# Shaping a nanobody against a sterol-binding protein

The starting design is a 126-residue nanobody, and the prediction cannot settle on how it sits against its target, a sterol-binding protein from Actinomycetes (possibly one domain of it). Nothing here has been made or measured: structures and outcomes alike are computed.

Target sequence: MTSTHEFFDDLARRGHDPLLGRVTADVRFDLVGSGETEHILVRIDHGDITVSAEDAPAQCVVSGDRALLDAIVDGGTSIMTALLRGELAVDGDPELLVLTQRLFPGRVAGSRSEQAARERRSP

Starting nanobody: QVQLVESGGGSVQAGGSLRLSCAASGNISSILILGWFRQAPGKEREGVAALLNSGSSTYYADSVKGRFTVSLDNAKNTVYLQMNSLKPEDTALYYCAARRRVSYSGGYTPNGYSYWGQGTQVTVSA

Residues are numbered sequentially along each chain, without an antibody numbering scheme. Each candidate is built on and compared with the template, the best design so far.

## S57L/Y59R

Problem: In the binder's CDR2 loop, Ser57 becomes leucine and Tyr59 becomes arginine. What does adding an aliphatic group and trading a ring for a charge do?

Solution: The candidate ranks worse, and the starting design remains the template. Neither has a dependable placement on the target, so contacts cannot explain the difference.

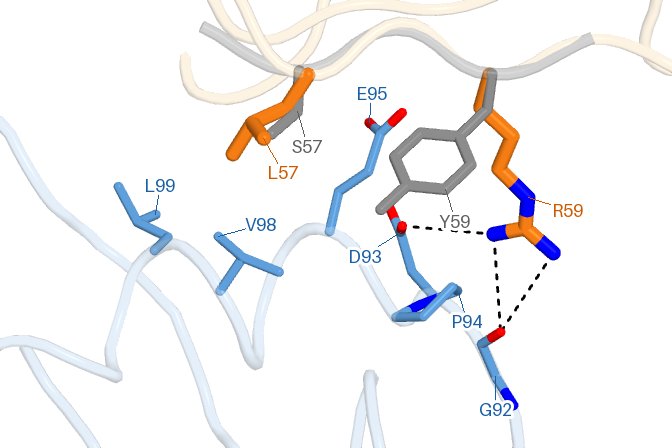
S57L/Y59R near target Pro94, Glu95 and Val98, with the old binder laid onto the new pose, old side chains in gray, new ones in orange and target residues in blue. Here and below, any dashes link polar atoms that lie close in one sampled model; the text follows the consensus of the predictions, so the two can differ.

## L52V/Y59F/Y113M

Problem: In CDR2, Leu52 shortens to valine and Tyr59 loses its hydroxyl, while CDR3's Tyr113 becomes methionine. How does this less polar set fare?

Solution: It comes out behind in the prediction and is dropped. The binding position is still uncertain, and no single substitution can be blamed.

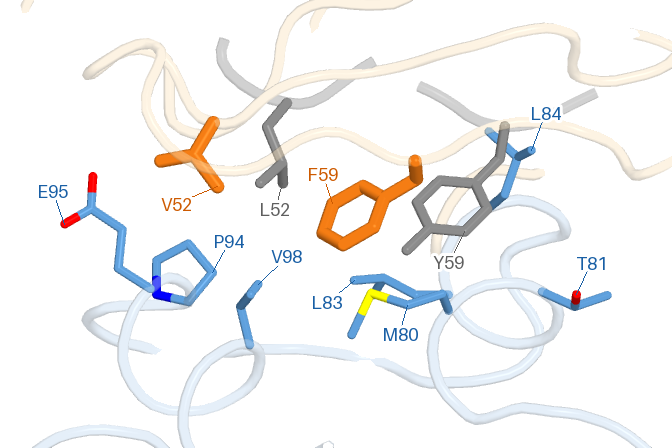
Y59F and L52V near target Met80, Leu84 and Pro94.

## L52M

Problem: What if binder Leu52 alone changes, to the longer, more flexible methionine?

Solution: This also ranks lower, so leucine stays. Both side chains are hydrophobic, which suggests that shape matters, but there is no reliable docking to show how.

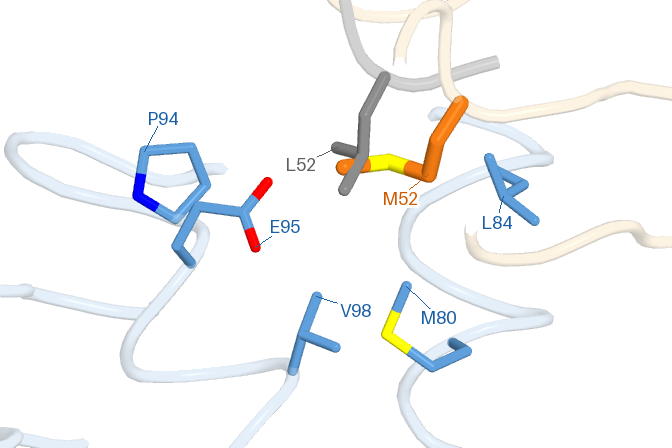
L52M near target Met80, Leu84 and Pro94.

## S57F

Problem: What follows when CDR2's small, polar Ser57 becomes phenylalanine?

Solution: The candidate is predicted to bind more tightly and becomes the template. A well-defined pose appears, with Phe57 resting against Met80 and Leu84 on a target helix. The ring probably anchors the loop by burying hydrophobic surface that serine cannot cover.

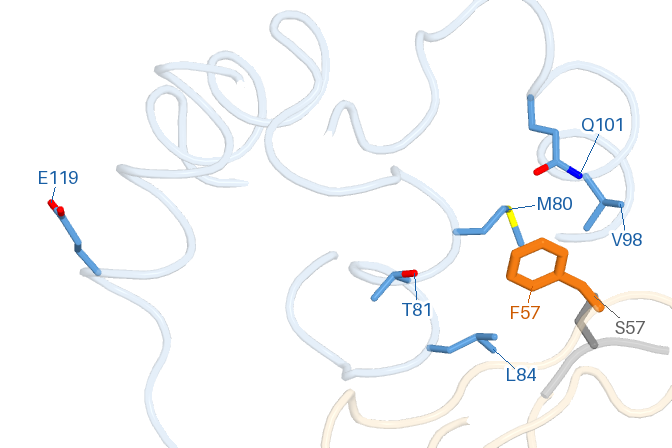
S57F near target Met80, Leu84 and Val98.

## S103K

Problem: Does a positive charge in CDR3, with lysine replacing Ser103, make a difference?

Solution: The ranking is about level, and Ser103 stays. Lysine, like serine, only grazes target Asp91. Binder Tyr104 gains a hydrogen bond to target Asp30 and contact with target Val61, without evident benefit.

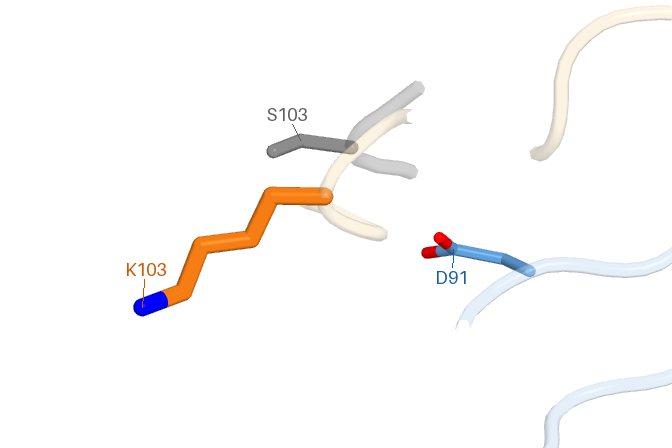
S103K beside target Asp91.

## L52A/F57L/Y59R

Problem: Across CDR2, Leu52 becomes alanine, Phe57 leucine and Tyr59 arginine. How does the loop respond?

Solution: The candidate ranks far worse and is discarded. In the template, Leu52 meets target Leu84 and Pro94, Phe57 covers target Met80 and Leu84, and Tyr59 lies along target Thr81, Leu84 and Arg85, hydrogen bonding to that arginine. With all three replaced, the pose becomes uncertain again. Stripping the hydrophobic cover from Leu84 is a likely cause, and Arg59 might repel Arg85, but these effects cannot be separated.

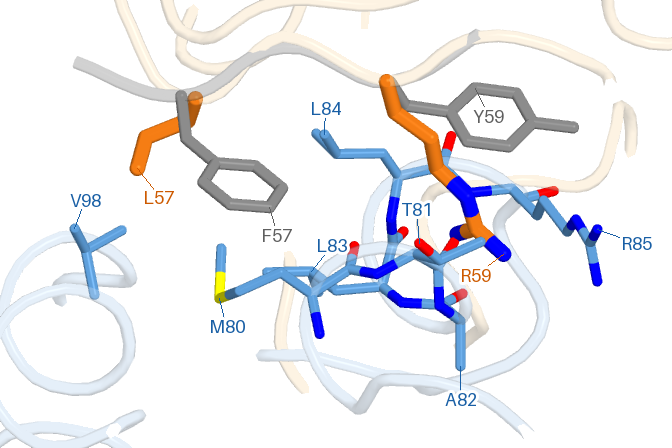
F57L and Y59R, laid onto the earlier design's pose, near target Met80, Leu84 and Arg85.

## F57Y

Problem: What does a hydroxyl on the binder's Phe57 ring change?

Solution: Predicted binding is much the same, so phenylalanine is retained. Tyr57 keeps target Met80 and Leu84 and also reaches Val98. Binder Tyr113 gains contact with target Leu84 and Gly86, while binder Leu52 leaves Leu84. Either aromatic ring seems to serve.

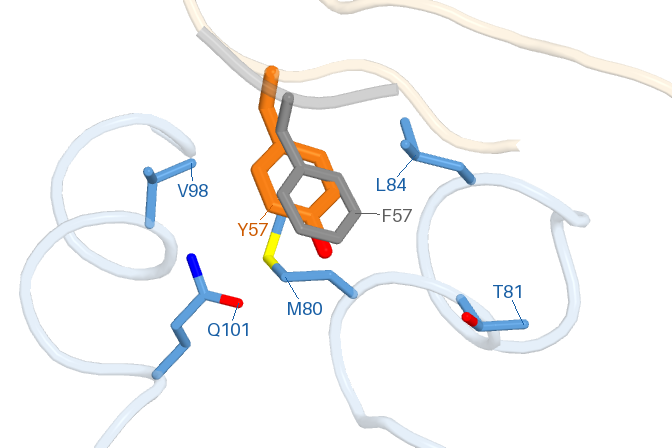
F57Y near target Met80, Leu84 and Val98.

## R99Y/Y104G

Problem: CDR3 gains a ring at Arg99 and loses one at Tyr104, which becomes glycine. How does the pair rank?

Solution: It ranks higher, and both substitutions enter the template. Arg99 hydrogen bonds to the backbone of target Leu83 and Leu88; Tyr99 keeps the Leu88 bond and settles against Gly86 in the same target loop. Gly104 gives up tyrosine's packing against target Asp91 but preserves the backbone hydrogen bond to it. A ring may suit the exposed backbone at glycine, though either substitution could account for the gain.

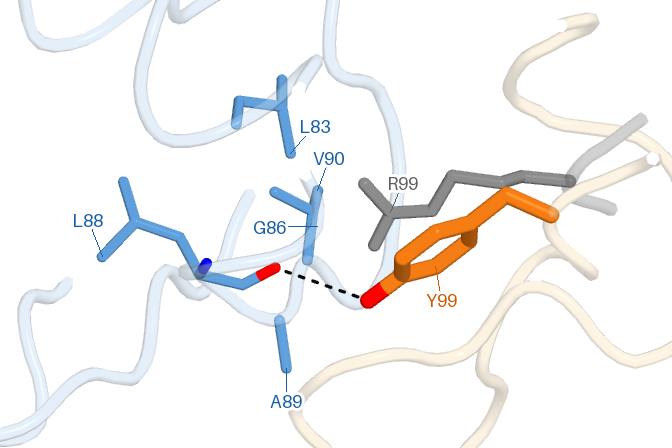
R99Y near target Leu83, Gly86 and Leu88.

## S54N

Problem: CDR2's Ser54 becomes asparagine, larger but still polar. Are they interchangeable?

Solution: The candidate is predicted to bind more weakly, and serine stays. Both residues hydrogen bond to target Glu95, so the local contact does not explain the drop. Binder Tyr99 loses its contact with target Gly86, perhaps reflecting a small readjustment across the interface.

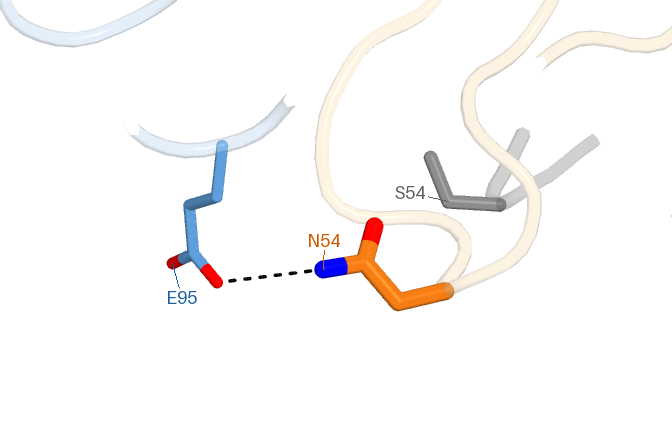
S54N beside target Glu95.

## G104L

Problem: What happens when Gly104 in CDR3 acquires a leucine side chain?

Solution: Leucine comes out ahead in the prediction and is carried forward. The backbone hydrogen bond to target Asp91 survives, and the side chain now lies across target Val61, Ala89, Val90 and Asp91. This largely nonpolar strand surface appears to reward an aliphatic group that fills space glycine leaves empty.

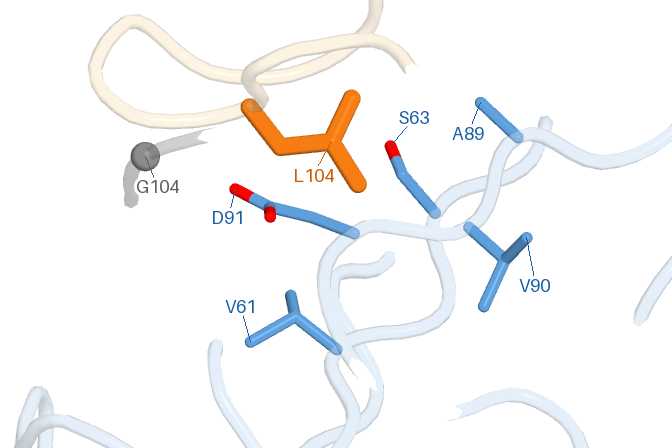
G104L near target Val61, Ala89, Val90 and Asp91, with the old binder laid onto the new pose.

## Y59F/N111Q

Problem: CDR2's Tyr59 loses its hydroxyl, and CDR3's Asn111 lengthens to glutamine. Where do these conservative substitutions lead?

Solution: They rank worse together, and neither is kept. Tyr59 contacts target Thr81, Leu84 and Arg85, whereas Phe59 contacts Met80 and Leu84. Gln111 forms a backbone-to-backbone hydrogen bond with target Gly86, which Asn111 merely brushes, and binder Phe57 reaches target Val98. Losing the more polar Thr81 and Arg85 contacts may outweigh these additions, but Y59F is not tested alone.

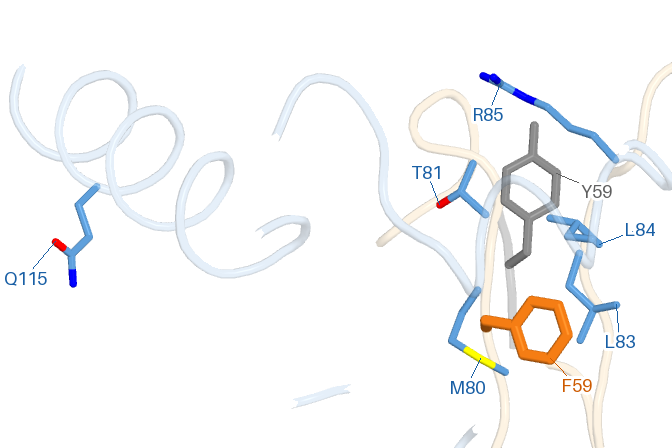
Y59F near target Met80, Thr81, Leu84 and Arg85.

## Y113F

Problem: How much does the hydroxyl of CDR3's Tyr113 matter?

Solution: Without it the candidate ranks lower, so tyrosine remains. Tyr113 hydrogen bonds to the backbone of target Leu84 and touches Leu84 and Gly86; Phe113 keeps only the Leu84 packing. The pose shifts: binder Ile33, Leu52 and Phe57 leave Leu84, binder Phe37 meets it, and Leu52 moves onto target Pro94 and Glu95. The hydroxyl probably helps hold the binder in register.

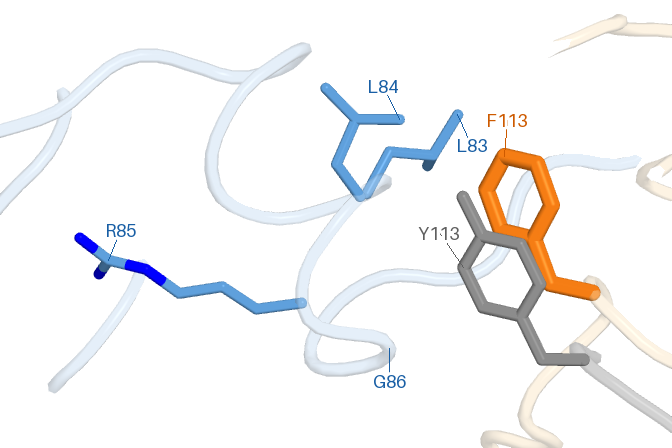
Y113F near target Leu84, Arg85 and Gly86.

## I33V/R101T/G112Q

Problem: CDR1's Ile33 shortens to valine, while in CDR3 Arg101 becomes threonine and Gly112 glutamine. What is the net effect?

Solution: Tighter binding is predicted, and all three join the template. Val33 keeps target Leu84 but releases Leu83. Where Arg101 only skims target Gly92, Thr101 nestles against Val90 and Pro94. Gly112 has no lasting contact, whereas Gln112 touches target Gly86 and Ala89 and forms a backbone-to-backbone hydrogen bond with Gly86.

Elsewhere, binder Leu32 gains target Val90, Tyr99 bonds to the target's Leu83 backbone, and Phe57 trades target Leu84 for Gln101. Binder Ser54 and Ser56 lose their hydrogen bonds to target Glu95. A closer CDR3 fit plausibly outweighs the losses, though the credit belongs to the set.

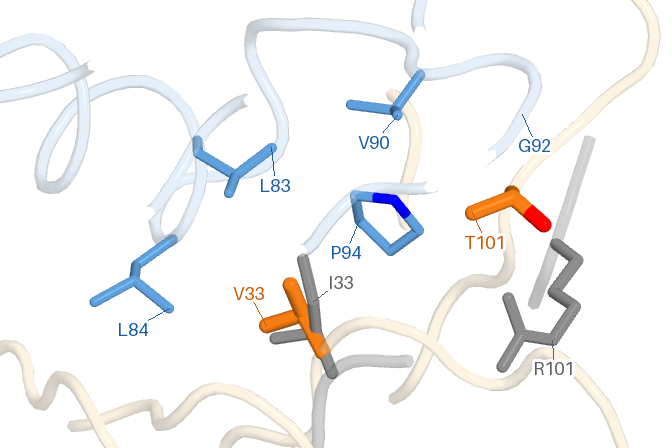
I33V and R101T near target Leu84, Val90 and Pro94.

## S103K

Problem: With its CDR3 neighbors changed, does Ser103 respond differently to lysine?

Solution: The prediction is essentially unchanged, and the template stands. Either side chain makes only glancing contact with target Asp91; a nearby opposite charge does not guarantee a salt bridge.

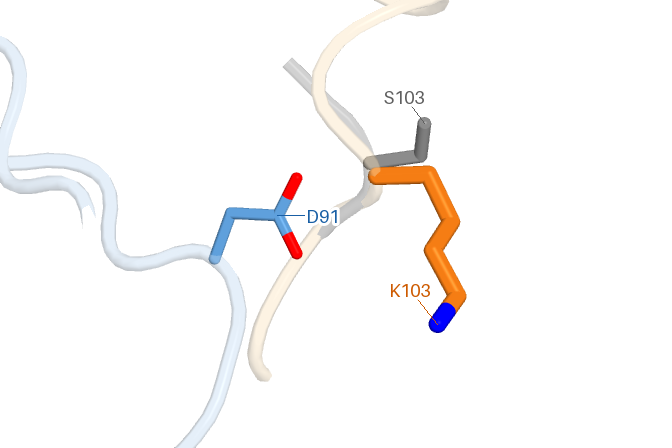
S103K next to target Asp91.

## S103K/P110K

Problem: What if CDR3 takes lysines at both Ser103 and Pro110?

Solution: The candidate ranks about even and is not adopted. Lys103 now forms a salt bridge with target Asp91. Pro110 just brushes target Gly86 and Glu87, while Lys110 lies against target Asp65 and pairs with its charge. Binder Gln112 gains target Leu88, and binder Leu104 loses target Ser63. Such salt bridges may barely repay the cost of taking charged groups out of water.

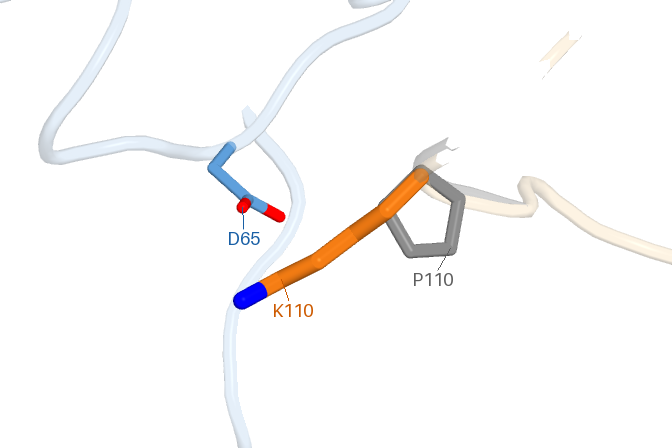
P110K beside target Asp65.

## P110K

Problem: What does lysine at binder position 110 do by itself?

Solution: It comes out neither ahead nor behind, so proline stays. The salt bridge to target Asp65 forms again, as does the contact between binder Gln112 and target Leu88. Any gain may be offset by desolvation or by losing proline's rigidity.

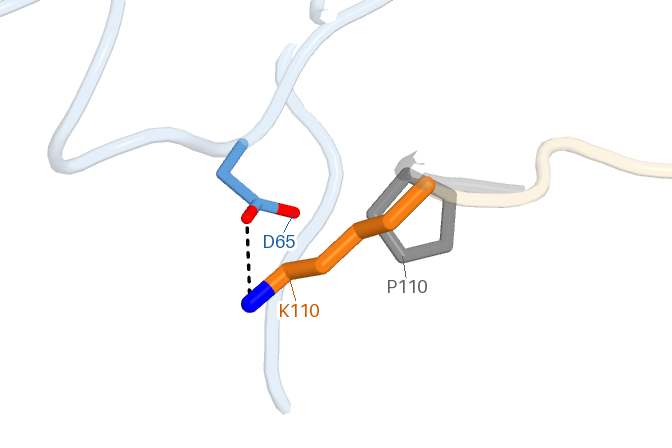
P110K with target Asp65.

## S105D

Problem: How does a negative charge fare in CDR3, with aspartate replacing Ser105?

Solution: The ranking hardly moves, and serine is kept. Neither residue makes persistent contact with the target, which probably explains the indifference.

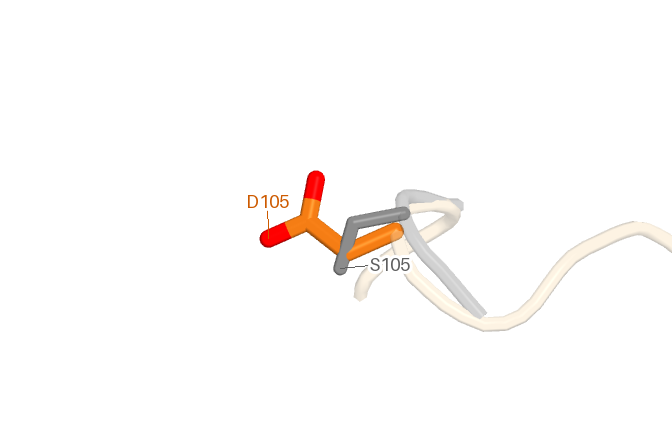
S105D, with no target residue close enough to be drawn.

## The resulting design

The best design carries I33V/S57F/R99Y/R101T/Y104L/G112Q. It ranks far better than the start, and its interface is predicted with confidence.

Final nanobody: QVQLVESGGGSVQAGGSLRLSCAASGNISSILVLGWFRQAPGKEREGVAALLNSGSFTYYADSVKGRFTVSLDNAKNTVYLQMNSLKPEDTALYYCAAYRTVSLSGGYTPNQYSYWGQGTQVTVSA

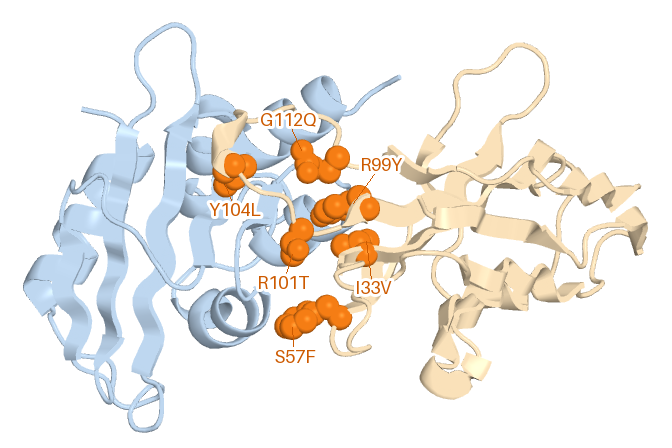
The whole final complex, with the target pale blue, the binder pale orange and side chains that differ from the start as orange spheres.

## What this target wants from a binder

The predictions favor hydrophobic cover for the target helix bearing Met80 and Leu84. Binder Val33, Ala50, Leu52 and Tyr59 surround Leu84, while position 57, beside Met80, does well with either phenylalanine or tyrosine. Leucine is preferred to methionine at 52, and every candidate replacing Tyr59 falls behind, although always with other substitutions present.

From the end of that helix through the following loop and strand, the modelled interface relies on backbone hydrogen bonds. Binder Tyr99 and Tyr113 reach the backbone of target Leu83 and Leu84, respectively, and binder Tyr108 that of Glu87. The binder's own backbone at Gln112, Val102 and Leu104 bonds to target Gly86, Val90 and Asp91. Compact side chains complete the fit: binder Leu32 and Thr101 against target Val90 and Pro94, and leucine at 104 against target Val61, Ser63 and Asp91.

Added charge at binder positions 103, 105 and 110 brings no predicted advantage, even when salt bridges form. Framework Lys65 sits near the like-charged target Arg107, a possible liability that remains untested. The predictions argue against thinning the hydrophobic face of CDR2, enlarging Ser54 to asparagine, or removing the hydroxyl from Tyr113.